User: The target is a bacterial DUF1573 domain-containing protein.

Target sequence: MRNALIACALIIGLQTGPEMQLVPPKLELHADSAGFAQGRVKVLNRGGEPLQLRKVVPSCKCAAATVLTNPIYPLEVGEILVHINTRDWRDSISTVELEIESNAAPTRYVVTVHRRR

Starting nanobody sequence: QVQLVETGGGLVQAGGSLRLSCVASGGSISRYDAGWFRQAPGKERDFVAGIDDSGGRTYYQDSVKGRFTISRDNAKNTVYLQMNSLKPEDTAVYYCKAVGLYVGGGGPSDGVWGRGTLVTVSS

Predicted structure:
């Protein structure tokens, strides 16, 4: 049985480790006339330890992500650039997920791209 | 645009205490995570303590745990650092920093820094 005592103890101990906050919480992009979309994701480290971004793995080969800031120290903001090539897409809207691997909890990030047909 | 001013620095004997204040103006601190950093002569600026926007979560560098306490009073637009059991190695300029990811509708920034306040701990 989990109870409030566990939550209280965790709050007291939660000042360890890095904590990633991504802004925006999900990314909405529009492809240009050539079929390419790009955007930026801000990464705030809300934790007390340096955040080390190890790998950003897109769900498709149509996407690439570039880590511009690493490590991200406590209360600092870094950036990830996202590039998506939609030219082989069948649909006018689709999503790409990024798995962001770090010394914090693994995080999945959703990018929705609107393309002209 | 938020501006930060630190106060409360000064000269204190080892074992003594000081309380630093970081007063925000030009906007509300309540939308920001905040923290204290320090820079000793000839060293890089180092993280000391952090506090989230609501005050519910705090973080400390290992060397200050148990001696320093960060807090905030959003109604007074102020962040505090209570420093107890001070040691000569705590001597530094102390800086307040605020970081907000959607403040003012403009999106995230690199953060806002105060001007710093000097703390000198004599043995």
């Amino acid at each position: 049985m989990r109870n409030a005592l566990i939550a209280c103890a965790l709050i007291i101990g939660l000042q360890t480790g890095p904590e990633m906050q991504l802004v925006p919480p999900k990314l909405e992009l529009h492809a240009d006339s050539a079929g390419f979309a790009q955007g930026r994701v801000k990464v705030l480290n809300r934790g007390g330890e340096p955040l080390q971004l190890r790998k950003v793995v897109p769900s498709c080969k149509c996407a690439a992500a570039t880590v511009l800031t690493n490590p991200i120290y406590p209360l600092e903001v870094g950036e990830i650039l996202v590039h998506i090539n939609t030219r082989d897409w069948r649909d006018s809207i689709s999503t790409v997920e990024l798995e962001i691997e770090s010394n914090a909890a693994p995080t999945r990030y959703v990018v929705t791209v609107h393309r002209r047909r | 645009q938020v501006q930060l001013v630190e106060t409360g620095g000064g000269l204190v004997q080892a074992g003594g205490s000081l309380r630093l204040s970081c007063v925000a103006s030009g906007g509300s601190i309540s939308r920001y995570d905040a923290g204290w950093f320090r820079q000793a002569p000839g060293k890089e600026r180092d993280f000391v303590a952090g506090i989230d926007d609501s005050g519910g979560r705090t973080y400390y560098q290992d060397s200050v745990k148990g001696r320093f306490t960060i807090s905030r009073d959003n109604a007074k637009n102020t962040v505090y650092l209570q420093m107890n059991s001070l040691k000569p190695e705590d001597t530094a300029v102390y800086y307040c920093k605020a970081v907000g990811l959607y403040v003012g509708g403009g999106g995230p920034s690199d953060g806002v820094w105060g001007r710093g306040t000097l703390v000198t701990v004599s043995s």

All structures and outcomes here are computed from models of the interface, not measured. What does Tyr102Ser/Pro108Val/Ser109Phe in the binder's CDR3 do?

Expert: It is predicted to be neutral, so the starting design remains the baseline. Val108 gives up proline's packing against target Val23 and Lys42, Ser102 loses a faint contact with Val23, and Phe109 only grazes target Val77, as serine does. Binder Tyr59 also loses its hydrogen bond to the target Arg46 backbone. The contacts don't explain why these losses are tolerated.

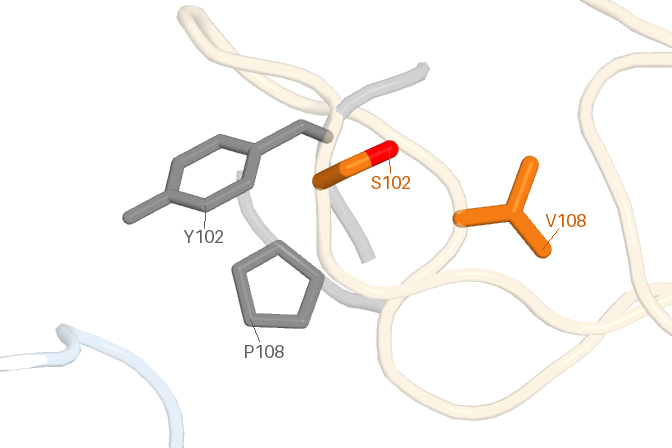
Pro108Val and Tyr102Ser, with the old binder laid onto the new pose, old side chains gray and new ones orange; target residues, blue in other close-ups, are too distant to appear. Throughout, dashed lines are the polar contacts of just the one model drawn; the text goes by what most predictions agree on, which may be fewer bonds.

User: What about Tyr59His/Leu101Val/Ser109Gly?

Expert: This mutant is predicted to stabilize the complex and becomes the baseline. In CDR2, His59 keeps tyrosine's hydrogen bond to the target Arg46 backbone and its packing against Gly47 and Gly48, and adds a hydrogen bond to target Thr16. In CDR3, Val101 trades some of leucine's packing for contact with Arg46 and a hydrogen bond from its own backbone to target Gln21. Gly109 stays peripheral, while binder Val103 now meets target Pro25. The added hydrogen bonds may help, but no single substitution can be credited.

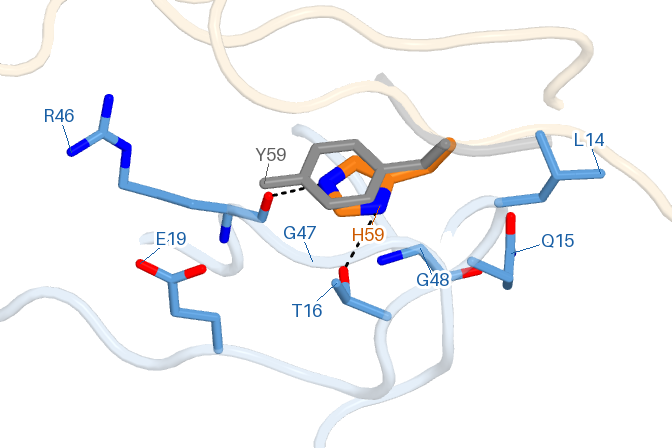
Tyr59His with target Thr16, Arg46, Gly47, Gly48 and their neighbors.

User: How does Asp33Met/Gly109Ala fare?

Expert: It is predicted to be strongly deleterious and is dropped. Asp33 in CDR1 forms a salt bridge with target Arg46, whereas uncharged methionine merely rests against Arg46 and Leu75. Binder Asp53 loses its bridge to that arginine too, so lost charge pairing is a likely cost. Ala109 gains contact with target Lys42, but binder Pro108 leaves target Val23.

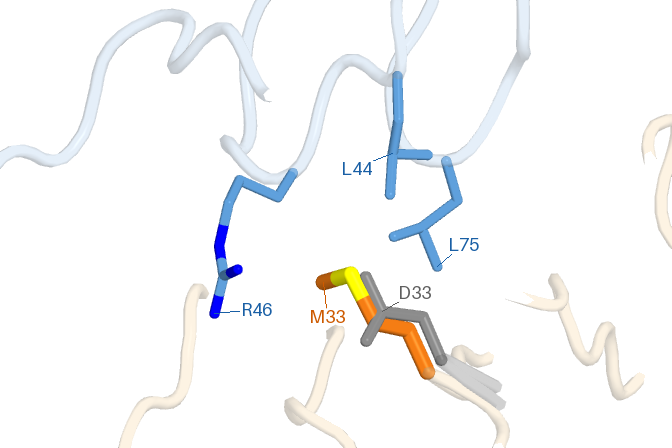
Asp33Met with target Leu44, Arg46 and Leu75.

User: And Asp33Tyr/Gly35Asn, both in CDR1?

Expert: The pair is far inferior by the score, and the baseline stands. No reliable pose emerges, so the new contacts are unknown. Tyrosine removes the charge that pairs with target Arg46, and asparagine adds a side chain where glycine skims target Leu75. Either could be responsible.

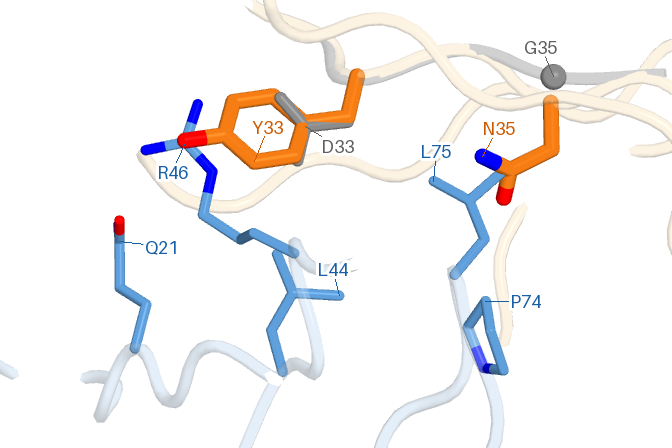
Asp33Tyr/Gly35Asn laid onto the baseline pose, near target Arg46, Pro74 and Leu75.

User: What does Gly35Tyr do alone?

Expert: It is predicted to destabilize the complex severely and is not kept. The binder again cannot be placed with confidence, this time through one substitution. Glycine's light contact with target Leu75 may mark a spot with no room for a ring.

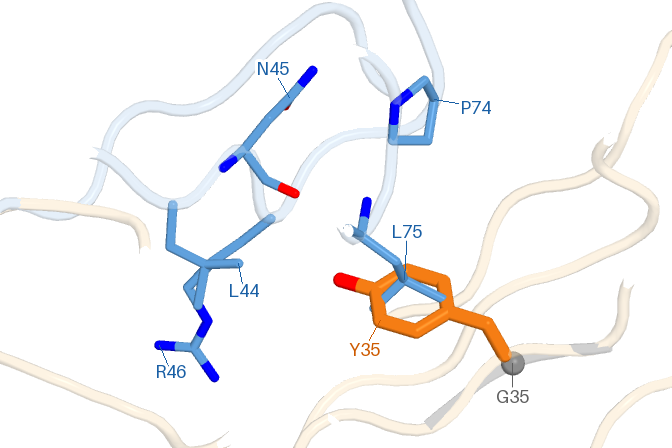
Gly35Tyr laid onto the baseline pose, near target Leu44, Arg46, Pro74 and Leu75.

User: What about Pro108Ala?

Expert: This substitution is predicted to be beneficial and joins the baseline. Proline lies against target Val23 and Val77; alanine keeps only Val23, but binder Asp110 gains a salt bridge with target Lys42. Removing the proline ring may let CDR3 settle differently while a small side chain preserves the hydrophobic contact.

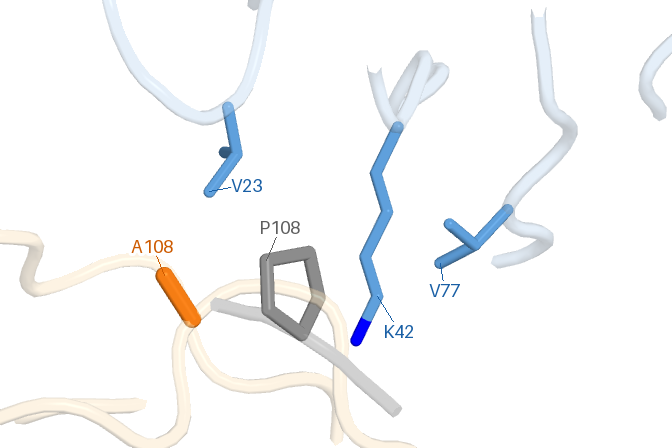
Pro108Ala with target Val23, Lys42 and Val77.

User: How does Ala34Leu/Gly109Leu compare?

Expert: It is predicted to be very harmful, so neither substitution stays. Leu34 in CDR1, like alanine, hardly reaches target Leu75. Leu109 presses against target Val23 and Lys42 where glycine makes only glancing contacts. Meanwhile binder Val103, Ala108 and Asp110 lose their respective target partners, Pro25, Val23 and Lys42, suggesting that the loop is displaced.

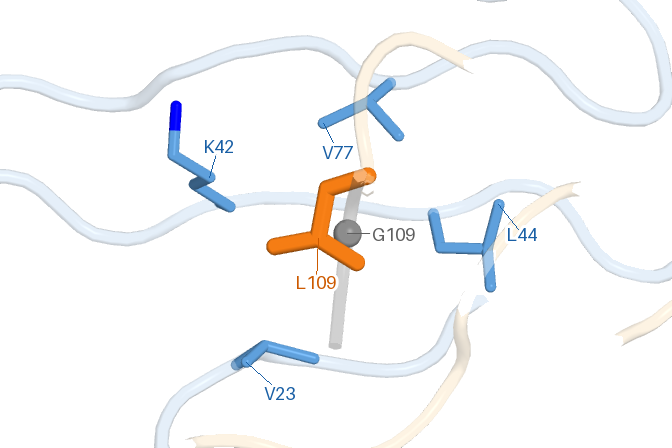
Gly109Leu with target Val23, Lys42, Leu44 and Val77.

User: And Ala34Leu/Gly50Met/Gly100Pro?

Expert: This mutant is inferior by the score and is set aside. Met50 in CDR2 adds packing against target Arg46 and Leu75 that glycine lacks, while Leu34 and Pro100 remain marginal to the interface. Binder Val103 loses target Pro25. Proline may restrict the shape of CDR3, though its effect is not isolated.

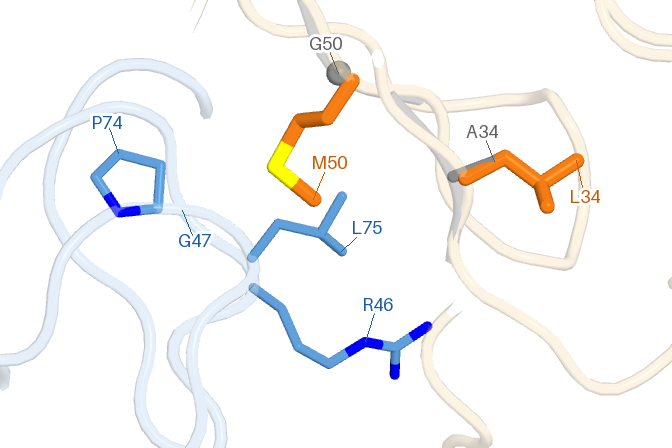
Gly50Met and Ala34Leu with target Arg46, Gly47, Pro74 and Leu75.

User: What happens with Gly100Ser/Gly109Asn?

Expert: It is predicted to destabilize the complex greatly, leaving the baseline unchanged. Ser100 loses glycine's faint contact with target Leu44, and Asn109 brushes only target Val77, no longer Lys42 or Leu44. Such small changes don't explain the outcome. One or both glycines may permit a CDR3 backbone shape that other residues resist.

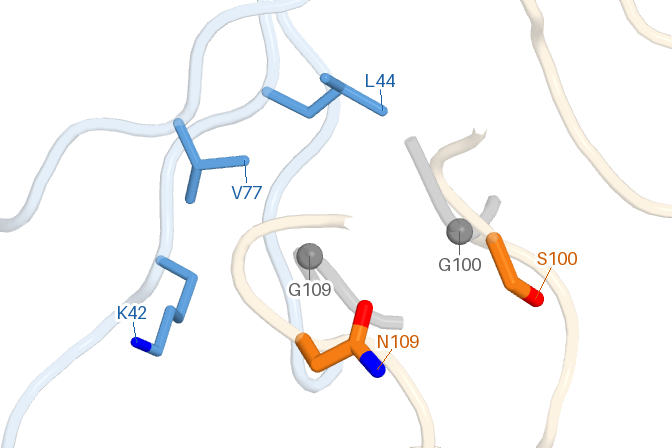
Gly100Ser/Gly109Asn with target Lys42, Leu44 and Val77.

User: What does Asp33Met do by itself?

Expert: Alone, it is predicted to be strongly deleterious and is rejected. Methionine again replaces the salt bridge to target Arg46 with packing against Arg46 and Leu75. Binder Asp53 and Val101 also lose Arg46, and the bridge from binder Asp110 to target Lys42 disappears. This isolates Asp33 as important, probably because its carboxylate holds the arginine where other binder residues can reach it.

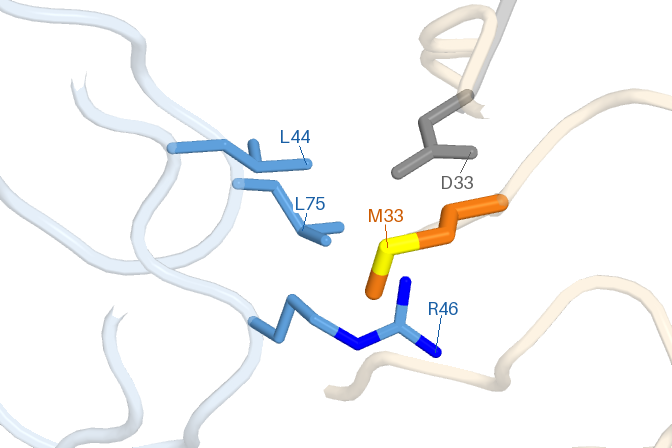
Asp33Met beside target Leu44, Arg46 and Leu75.

User: How about Asp33Glu/Arg57Met/Val101His?

Expert: By the score it is far inferior, so the baseline holds. There is no trustworthy pose to inspect. Glutamate keeps the charge facing target Arg46 but lengthens the side chain, methionine cannot form the CDR2 salt bridge from Arg57 to target Glu19, and histidine adds bulk near target Gln21. Their effects cannot be separated.

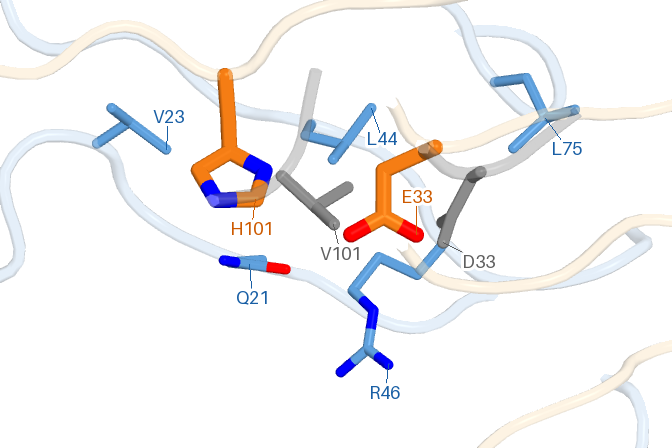
Asp33Glu and Val101His with target Gln21, Val23, Leu44, Arg46 and Leu75.

User: And Gly35Ile/Asp53Thr/Gly100Pro?

Expert: This combination is predicted to be very harmful and is discarded. Its pose is too uncertain to assign contacts. Threonine removes the CDR2 carboxylate that pairs with target Arg46, while isoleucine and proline replace glycines beside target Leu75 and Leu44. Lost charge, crowding and backbone strain are all plausible.

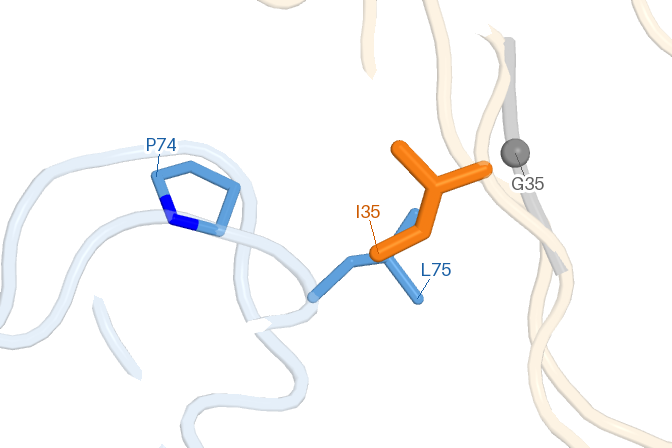
Gly35Ile laid onto the baseline pose, with target Pro74 and Leu75.

User: What does Lys97Ala/Ala108Tyr do?

Expert: It is predicted to destabilize the complex and is not carried forward. Lys97, at the base of CDR3, donates a hydrogen bond to the target Leu75 backbone, which alanine's side chain cannot do. Tyr108 contacts target Val23 just as alanine does, so its larger ring brings no evident compensation.

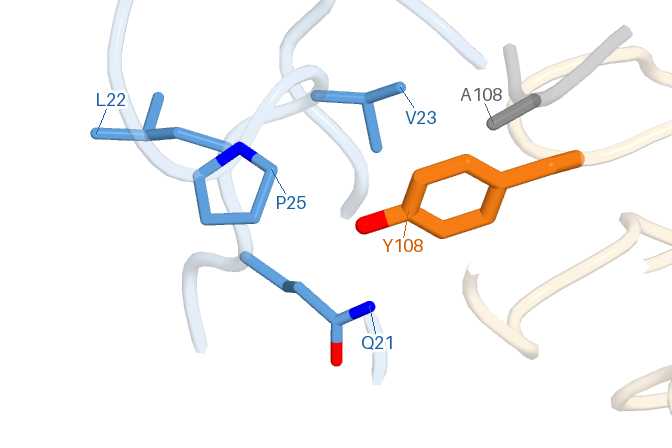
Ala108Tyr with target Gln21, Leu22, Val23 and Pro25.

User: What about Lys97Glu/Gly109Phe?

Expert: The mutant is predicted to be highly deleterious, and the baseline stays. Phe109 packs far more widely than glycine, across target Gln21, Val23, Lys42, Val43, Leu44 and Val77. However, Glu97 touches target Leu75 without lysine's hydrogen bond, binder Val101 loses its bond to Gln21 and its contact with target Arg46, and binder Val103 leaves target Pro25. Broader packing apparently cannot replace those interactions.

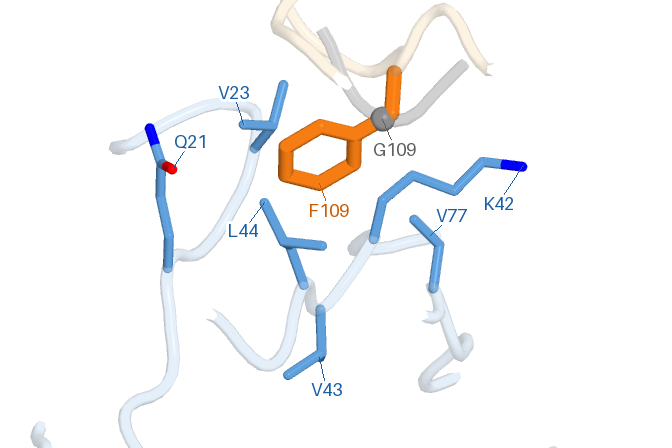
Gly109Phe with target Gln21, Val23, Lys42, Val43, Leu44 and Val77.

User: How does Lys97Arg/Gly111Gln fare?

Expert: It is predicted to be helpful and becomes the baseline. Arg97 preserves the hydrogen bond to the target Leu75 backbone and also packs against that residue. Gln111 in CDR3 reaches target Val77, where glycine has no lasting contact. Together they seem to cover this hydrophobic strand better, although binder Asp110 loses its bridge to target Lys42.

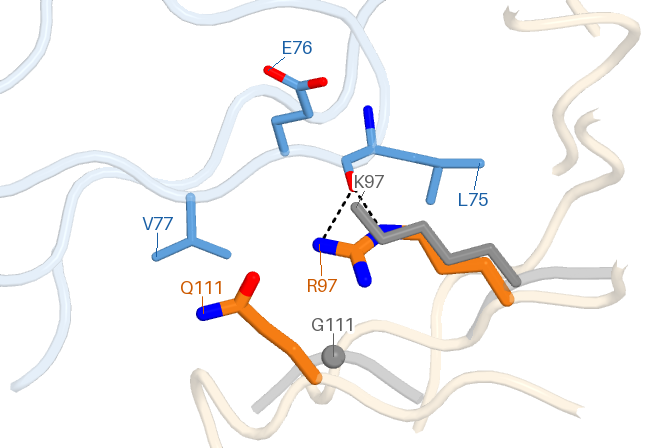
Lys97Arg/Gly111Gln with target Leu75, Glu76 and Val77.

User: And Asp52Glu/Arg97Pro/Val101Tyr?

Expert: This one is far inferior by the score and is dropped. Pro97 still touches target Leu75 but cannot donate a hydrogen bond, though binder Gln111 now supplies one. Tyr101 exchanges valine's bond to target Gln21 for one to the target Asn45 backbone. Glu52 in CDR2, like aspartate, scarcely meets target Arg46. Since bonds are both lost and gained, the contacts leave the large penalty unexplained; proline may distort the base of CDR3.

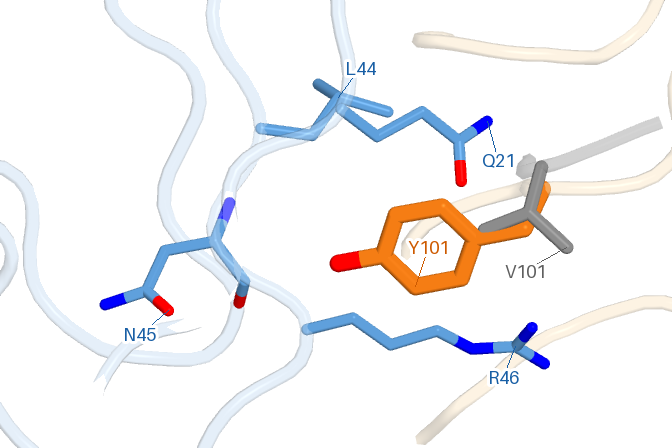
Val101Tyr with target Gln21, Leu44, Asn45 and Arg46.

User: What happens with Ala34Gln/Gly100Arg/Ala108Val?

Expert: It is predicted to destabilize the complex sharply, so none of it is kept. Val108 loses alanine's packing against target Val23 and only skims Lys42, while binder Val103 loses target Pro25. Gln34 and Arg100 gain no contacts despite their length. The added bulk may shift CDR3.

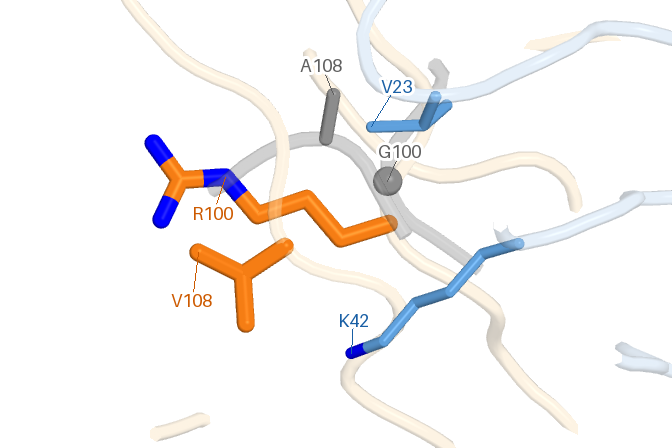
Ala108Val and Gly100Arg with target Val23 and Lys42.

User: What about Arg97Tyr?

Expert: The substitution is predicted to be harmful, so arginine stays. Tyrosine retains both the packing against target Leu75 and the hydrogen bond to its backbone. Binder Val99 loses Leu75 as framework Phe47 gains it, and binder Asp110 regains target Lys42. These exchanges give no clear explanation, but the hydrogen bond alone seems insufficient; flexibility or positive charge may also matter.

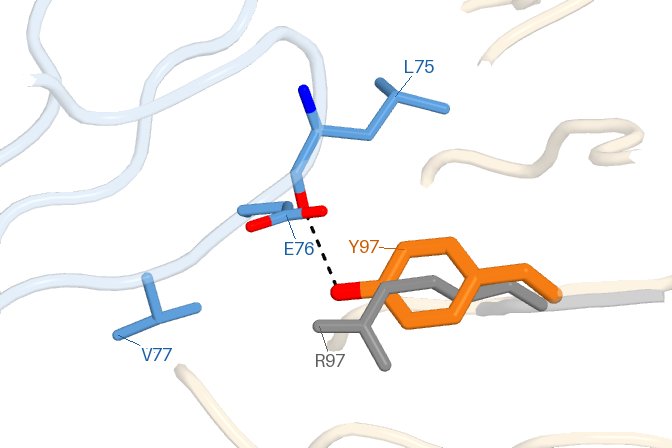
Arg97Tyr with target Leu75, Glu76 and Val77.

User: Which design is best overall, and what does this target want from a binder?

Expert: The best carries Tyr59His/Lys97Arg/Leu101Val/Pro108Ala/Ser109Gly/Gly111Gln. It is far superior to the start by the score, with a confidently predicted interface.

Final sequence: QVQLVETGGGLVQAGGSLRLSCVASGGSISRYDAGWFRQAPGKERDFVAGIDDSGGRTHYQDSVKGRFTISRDNAKNTVYLQMNSLKPEDTAVYYCRAVGVYVGGGGAGDQVWGRGTLVTVSS

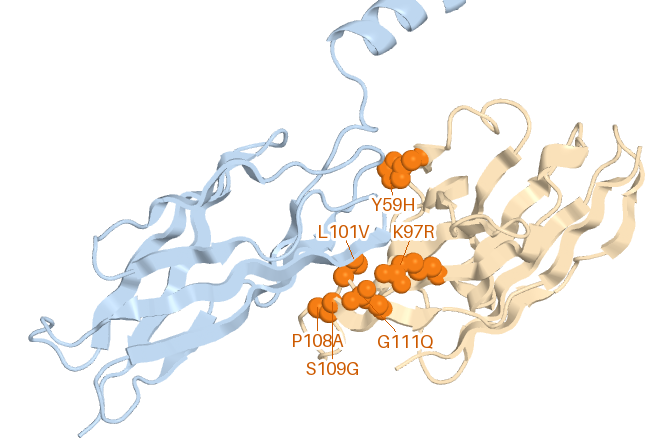
The whole final complex, with the target pale blue, the binder pale orange and side chains that differ from the start as orange spheres.

The predictions favor charge pairing around target Arg46, through binder Asp33 and Asp53, with the clearest evidence for Asp33. Nearby, binder His59 bonds to the Arg46 backbone, and binder Arg57 pairs with target Glu19.

They also favor covering the target's hydrophobic Leu44, Pro74, Leu75 and Val77 with binder Phe37, Phe47, Val99 and Gln111, alongside a long, positive hydrogen bond donor at position 97. Elsewhere in CDR3, the favored design uses compact nonpolar residues: Val101 with its backbone bonded to target Gln21, Val103 against target Pro25, and Ala108 against target Val23.

The predictions argue against neutralizing binder Asp33, adding bulk at Gly35 or removing the donor at position 97. Every mutant replacing binder Gly100 or Gly109 also fares worse, though always with other substitutions present, and Phe109 is tolerated in one mutant of the starting design. Extra packing is generally disfavored when it comes at the expense of the salt bridges to target Arg46 or the existing fit of CDR3.